Substitutions in a minibinder against a bacterial decarboxylase

The target is 2-oxo-4-hydroxy-4-carboxy-5-ureidoimidazoline decarboxylase: MSLEELNDLPERHAKEAFHNCCAAGTWVRGMVDGRPYSNPTAMLNQSHALWPSLTEEDWLQAFEAHPRIGDIDSLRQKYASTRSLASGEQAGARQAPEELLQRLKVQNDAYLEKFGFIFIVCATGKSAEEMLTLLETRLANSRKMELGNAAREQAKIAELRLEKLV

The starting binder has 79 residues: GVEELKRRVDEIKKDPANFDQYLPALRELGKAAIEADEDLLLISVEFMLQAVERQSPEKAGEAERIAQELQELHREADQ

Predicted starting complex, target first:
Amino acid sequence: MSLEELNDLPERHAKEAFHNCCAAGTWVRGMVDGRPYSNPTAMLNQSHALWPSLTEEDWLQAFEAHPRIGDIDSLRQKYASTRSLASGEQAGARQAPEELLQRLKVQNDAYLEKFGFIFIVCATGKSAEEMLTLLETRLANSRKMELGNAAREQAKIAELRLEKLV
Amino acid sequence: GVEELKRRVDEIKKDPANFDQYLPALRELGKAAIEADEDLLLISVEFMLQAVERQSPEKAGEAERIAQELQELHREADQ
């Protein structure tokens, strides 16, 4: 939608639009209250000003809004549009992607069990192999470290969604 | 203490147009947050540094270096 349309939305509809970018209530309220935005940069600046104010509860709320990645069908659906499916070499890779999807499921389940929240990654431009490597690397961290890592990834996702919103 | 640390971070959070003027303070507050095991305060400081990286080209390099230093210190403290 245009920025003018976003600025003119009734509050309930604006909350829904921002909630689709990030589900943290403190962030959504701050973005709605920051209207009208004079340009897209002003909107992004409001978002940057809000992140420091989120509590752990806010971050966990944002994380819970993401679909779990431990379901094989969800992982397969997510990978249906990967660039690797467009290659003729991918006929052999269907078996490798299935084994890789099983590994991702196992490690996503382990991550959720260890930290109490799902693995959050801004996946734009990443292959399944890169995601597995990141997941295994981050699985070794403490929860304290991972709360920060997940928050930073969540903010990247929210920013990309904001850029697509207007 | 921890309450004073929280108060000082909260004061900077209320002045987002000037985050780039607080880099020395953000560095010291981030280090204090690590020492006090205050992960959410550290996250707040890191996001303020990220905002400087995005909004202030002339100070982005310094903000990035401070963020890297805090990440390294956090990793060391976590071991």

The site is mostly helical and combines two stretches of the target, roughly Asn45 to Trp59 and Ser142 to Glu163. The binder lays its third helix across both, with further contacts from its first helix, its loops and its last helix. Nothing here has been assayed, so all structures and effects on binding are a model's predictions.

The first mutant changes Leu40 to Trp in the binder's third helix, and predicted affinity rises. Leucine rests against target Glu56, whereas tryptophan also hydrogen bonds to it and reaches target Trp59 and Leu147. Covering that hydrophobic surface plausibly helps. This mutant becomes the parent sequence, the design on which further substitutions are made.

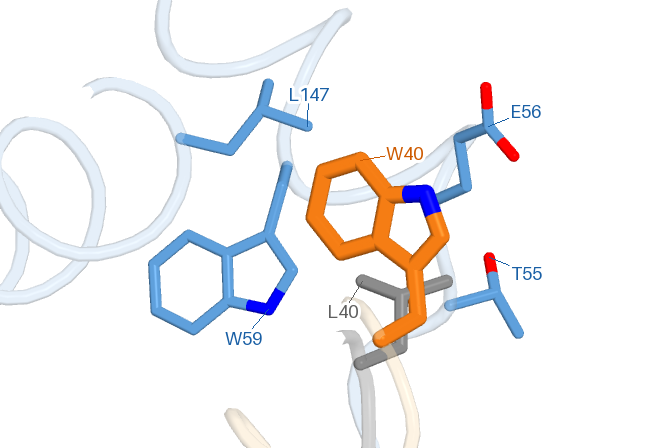
Leu40 to Trp beside target Glu56, Trp59 and Leu147, with the old side chain gray, the new one orange and target residues blue. Only one of the repeated predictions is pictured each time, with dashes for its possible hydrogen bonds; a bond that most other predictions lack is treated as absent in the text.

Phe19 to Tyr, in the second helix, leaves predicted affinity about the same. Either ring lies against target Pro52, and the added hydroxyl finds no partner on the target. The parent sequence keeps Phe19.

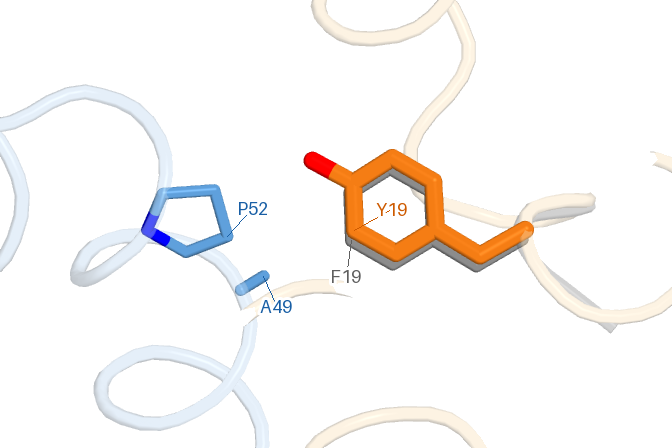
Phe19 to Tyr near target Ala49 and Pro52.

Asp78 to Glu, near the binder's C terminus, is computed to be unfavorable. Both acids hydrogen bond to target Ser142 and touch Lys144 and Met145, but only aspartate forms a salt bridge with the lysine. The extra methylene probably puts the charge out of position, and Asp78 stays.

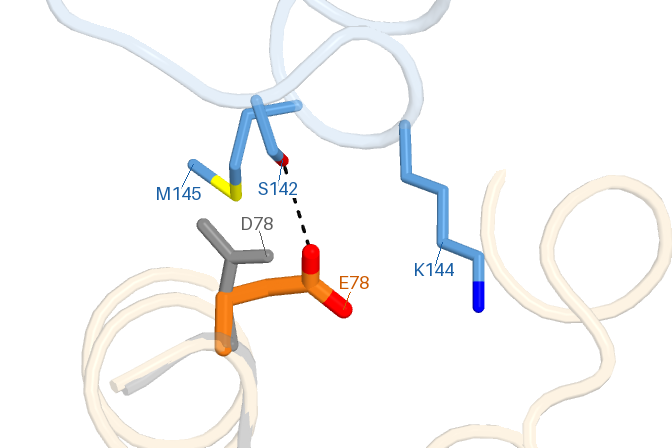
Asp78 to Glu with target Ser142, Lys144 and Met145.

With Ser44 to Thr, in the third helix, predicted affinity falls. Serine hydrogen bonds to the backbone of target Pro52, while threonine only leans on that residue. Its branching methyl may keep the hydroxyl from lining up, so a conservative swap removes a specific bond. Serine is retained.

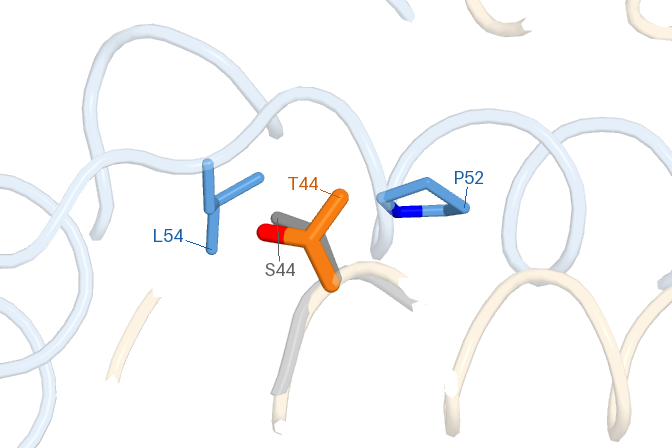
Ser44 to Thr beside target Pro52 and Leu54.

Combining Lys13 to Tyr, Pro16 to Phe and Gln71 to Glu gives a poorer predicted binder. Tyr13 keeps the lysine's contact with target Pro52, adds Ser53 and bonds to the Ala49 backbone. Phe16 sits more firmly on Ala49 than proline does, while Glu71 gives up a glancing contact with target Arg152. Elsewhere, binder Phe19, Ala51 and Gln55 lose contacts, which may outweigh the local gains. None of these substitutions is kept.

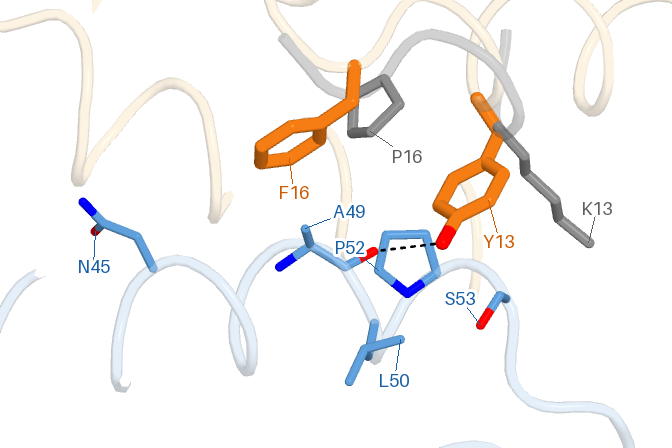
Lys13 to Tyr and Pro16 to Phe near target Ala49, Pro52 and Ser53.

Trp40 to Arg makes no appreciable difference to predicted affinity. Arginine touches target Thr55 and lacks the indole's contacts with Glu56, Trp59 and Leu147. New contacts from binder Lys13 and Pro16 may compensate, which suggests that an aromatic ring is only one workable choice here. The parent sequence is unchanged.

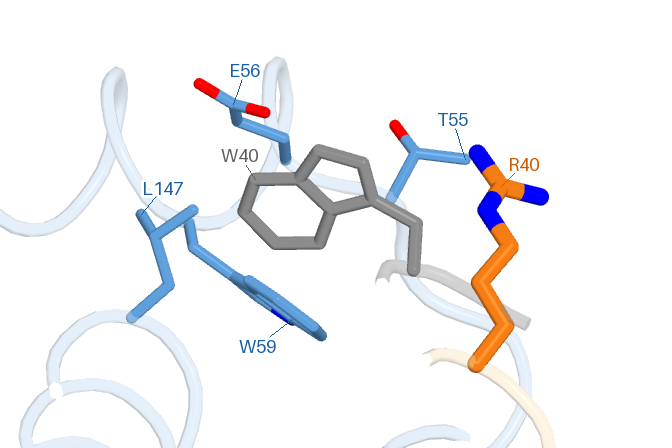
Trp40 to Arg with target Thr55, Glu56, Trp59 and Leu147.

The mutant with Trp40 to Gln, Ser44 to Tyr and Ala51 to Gln is a much poorer predicted binder. Gln40 only grazes target Leu54, Thr55 and Glu56. Tyr44 lies on target Pro52 and Ser53 without serine's backbone bond, and Gln51 touches target His48 as alanine does. Given the threonine result, position 44 is a reasonable suspect, although the substitutions cannot be separated. All are discarded.

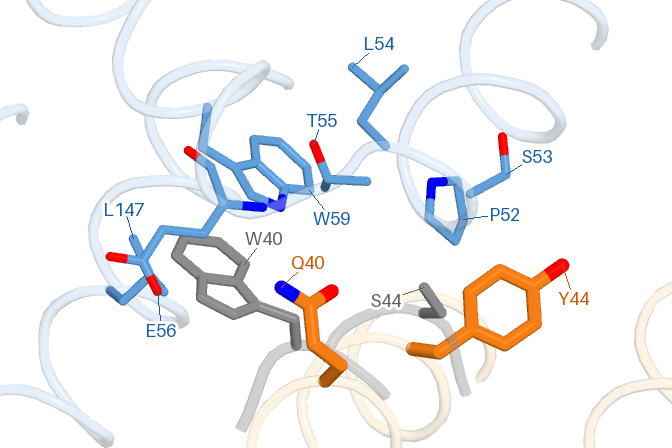
Trp40 to Gln and Ser44 to Tyr along target Pro52 to Glu56, with Trp59 and Leu147.

Making Lys13 to Tyr, Ile43 to Ser and Asp78 to Met together sends predicted affinity sharply down. Tyr13 meets target Ala49 instead of Pro52. Ser43 has no lasting contact where isoleucine covers target Trp59, Leu147 and Gly148. Met78 still touches target Lys144 and Met145 but offers neither the salt bridge nor the bond to Ser142. The binder also shifts on the target, perhaps because it loses a hydrophobic and a polar anchor at once. The mutant is dropped.

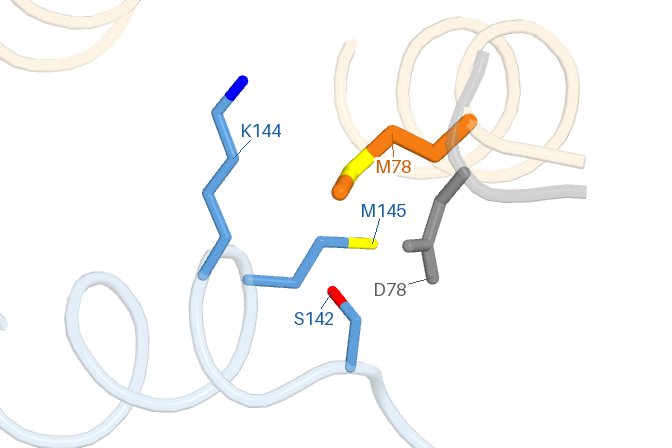
Asp78 to Met beside target Ser142, Lys144 and Met145.

Phe19 to Ile, Arg75 to Lys and Ala77 to Phe are jointly computed to be unfavorable. Ile19 loses the ring's contact with target Pro52. In the last helix, Lys75 settles against target Met145, which arginine only brushes, but Phe77 finds no steady partner despite its size. The lost packing, including that of binder Ala51 and Asp78, may exceed the gain, and the parent sequence stands.

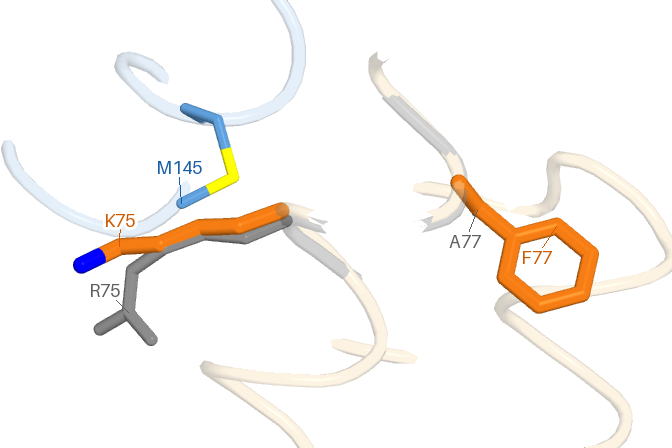
Arg75 to Lys and Ala77 to Phe near target Met145.

Predicted affinity falls for Asp39 to Met with Gln71 to Glu. Methionine keeps the contact with target Lys144 and adds Leu147, but binder Ile43 comes away from Leu147 and Trp59. Glu71 again has no steady contact. One hydrophobic side chain may simply be displacing another, and neither substitution goes forward.

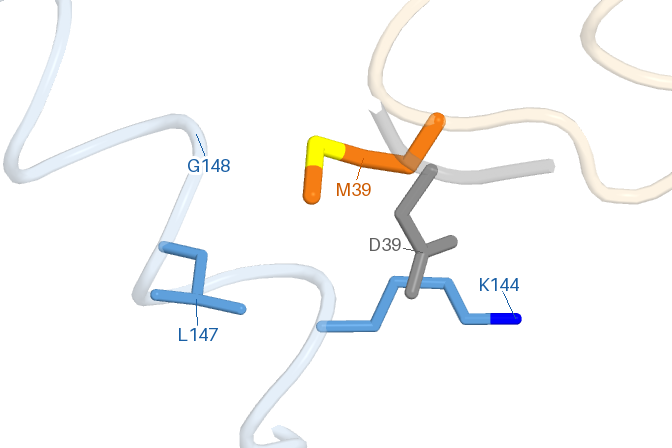
Asp39 to Met with target Lys144, Leu147 and Gly148.

Asp37 to Glu plus His74 to Ile yields a poorer predicted binder. In the loop, aspartate forms a salt bridge with target Lys144, which the longer glutamate hardly reaches. Ile74 touches target Lys144 and Met145 as histidine does, but binder Asp78 loses its packing on both. This corner seems sensitive to side-chain geometry, and the pair is set aside.

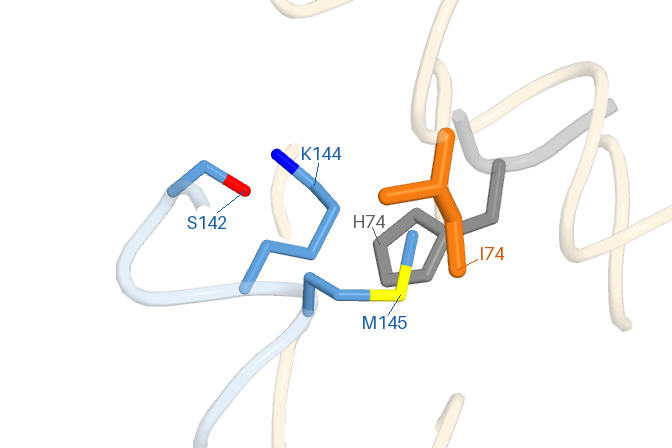
His74 to Ile near target Ser142, Lys144 and Met145.

For Arg54 to Pro with His74 to Glu, the computed effect is unfavorable. Position 54 trades target His48 for Asn45, and Glu74 keeps target Met145 but loses Lys144. Proline has no backbone NH to donate and could disturb the end of the third helix, though its own share is unknown. Both original residues remain.

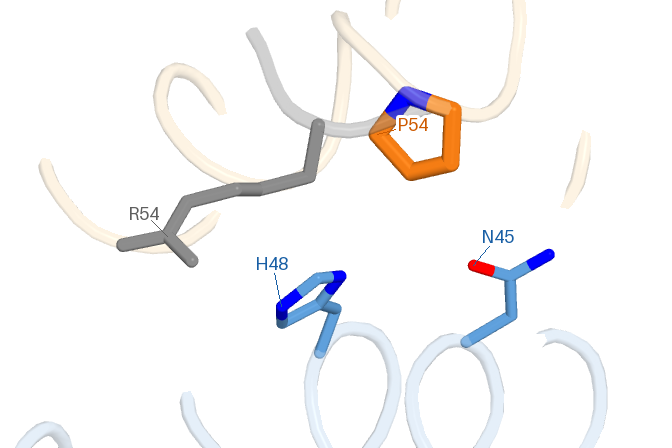
Arg54 to Pro near target Asn45 and His48, with the old binder laid onto the new pose.

Glu46 to Gln with Phe47 to Leu, both in the third helix, produces a better predicted binder. Gln46 rests against target Arg152 in place of a salt bridge. Leu47 retains target Trp51, Trp59 and Arg152, but gives up phenylalanine's contacts with Pro52, Ala151 and Ala155. Binder Gln50 gains a bond to the Arg152 backbone, and binder Phe19 moves from target Pro52 to His48. The smaller side chain may let the helix seat differently, although the contacts alone do not explain the gain. Both substitutions join Trp40 in the parent sequence.

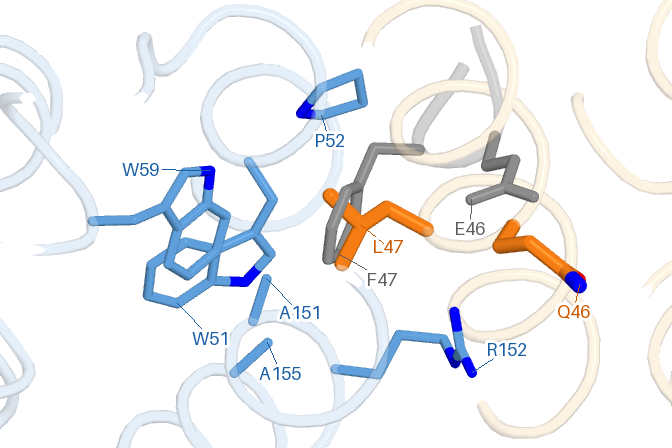
Glu46 to Gln and Phe47 to Leu with target Trp51, Trp59 and Arg152.

On this background, Gln55 to Glu lowers predicted affinity. The side chain still touches target His48, but its hydrogen bond moves from target Asn45 to that histidine, and binder Lys13, Pro16 and Phe19 all lose contacts. A carboxylate cannot donate a hydrogen bond as an amide can, which may alter how this edge sits. Gln55 is kept.

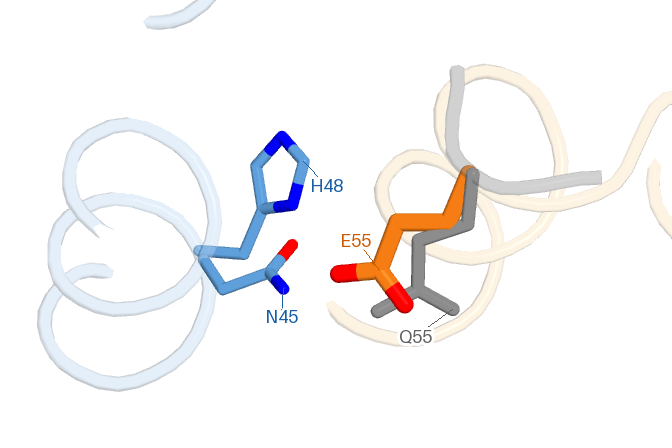
Gln55 to Glu beside target Asn45 and His48.

Ala51 to His with Asp78 to Ser is computed to be strongly unfavorable. Binder His51 adds a hydrogen bond to target His48, but Ser78 only skims target Ser142, without aspartate's hydrogen bond or its salt bridge to Lys144. Binder Arg54 also loses a salt bridge to target Glu163. The result fits a preference for Asp78, although the bulkier residue at 51 could contribute. Neither is adopted.

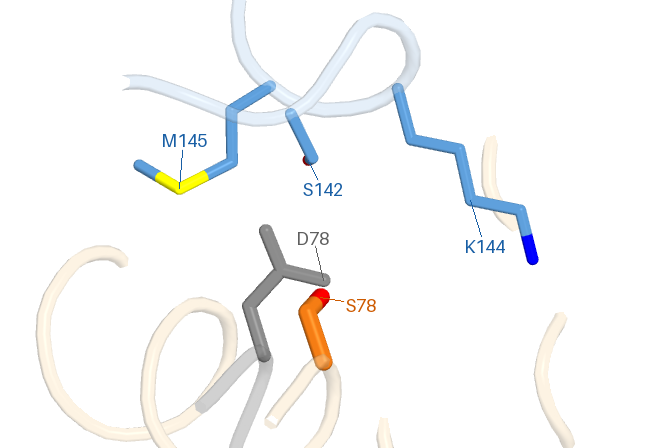
Asp78 to Ser with target Ser142, Lys144 and Met145.

With Asp37 to Asn, Trp40 to Leu and Gln68 to Ala, predicted affinity rises. Asn37 replaces the salt bridge to target Lys144 with a hydrogen bond. Leu40 touches target Thr55 and Glu56, giving up Trp59 and Leu147, and position 68 has no steady target contact before or after. Binder Lys13 gains a bond to target Ser53, and binder His74 meets Lys144. No single substitution can be credited, but tryptophan at 40 appears dispensable in this setting. This becomes the parent sequence.

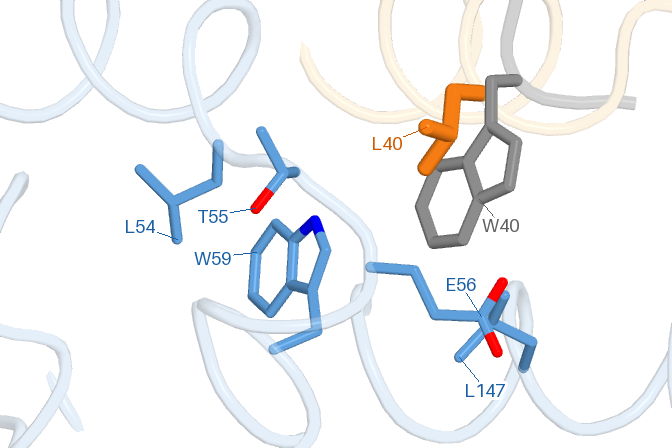
Trp40 to Leu near target Thr55, Glu56, Trp59 and Leu147.

Reverting Leu47 to Phe gives a poorer predicted binder. The ring recovers target Pro52, Ala151 and Ala155, yet binder Lys13, Pro16 and Phe19 lose their contacts with target Ser53, Asn45 and His48, respectively. Because it is made alone, this substitution shows that the predictions prefer leucine in this background, perhaps because it allows a better fit elsewhere. Leu47 stays.

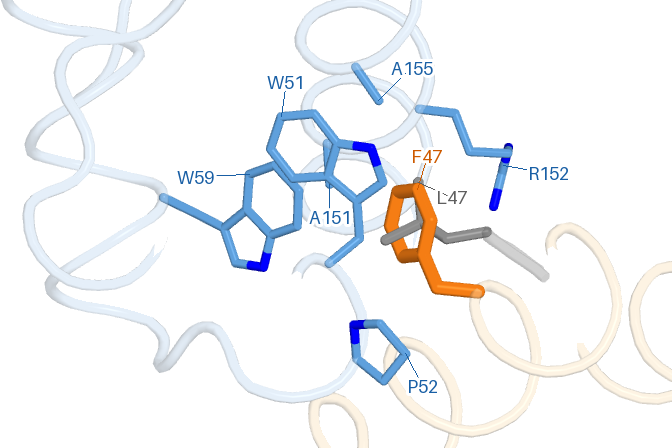
Leu47 to Phe among target Trp51, Pro52, Trp59, Ala151, Arg152 and Ala155.

The best design therefore differs from the start by Asp37 to Asn, Glu46 to Gln, Phe47 to Leu and Gln68 to Ala, with Leu40 restored. It is a far better predicted binder than the start, and its interface is modelled with confidence.

Its sequence is: GVEELKRRVDEIKKDPANFDQYLPALRELGKAAIEANEDLLLISVQLMLQAVERQSPEKAGEAERIAAELQELHREADQ

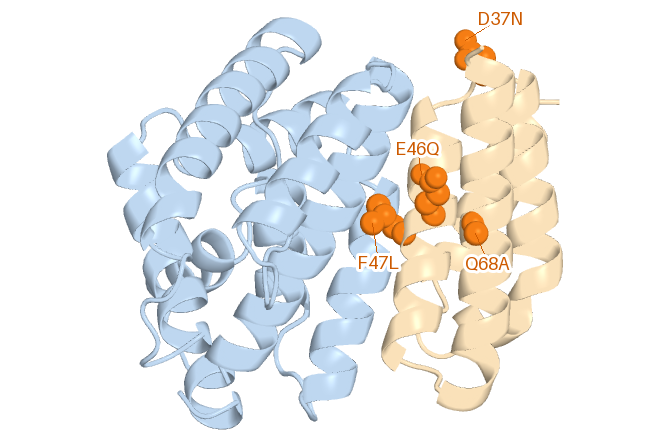
The final complex, with the target pale blue, the binder pale orange and side chains that differ from the start as orange spheres.

The predictions favor a third helix with moderately sized hydrophobic side chains: Leu47 against target Trp51, Trp59 and Arg152, and Ile43 over target Leu147 and Gly148. Binder Ser44 supplies a small hydroxyl for the target's Pro52 backbone, while position 40 is more tolerant and depends on its background. Around this core, the best design places binder Gln46 and Gln50 at target Arg152, and binder Arg54 opposite target Glu159 and Glu163. At the edges, the predictions favor short polar side chains, binder Asn37 for target Lys144 and binder Asp78 for target Ser142, along with a neutral Gln55 and a ring at 19.

The substitutions to avoid on their own evidence are Thr44, Phe47, Glu55 and Glu78. Shrinking Ile43, putting proline at 54 and removing the acid at 78 also look risky, though they are seen only in combinations. Extra contacts at one position are often offset elsewhere, so the predictions favor side chains that preserve the fit of the whole interface.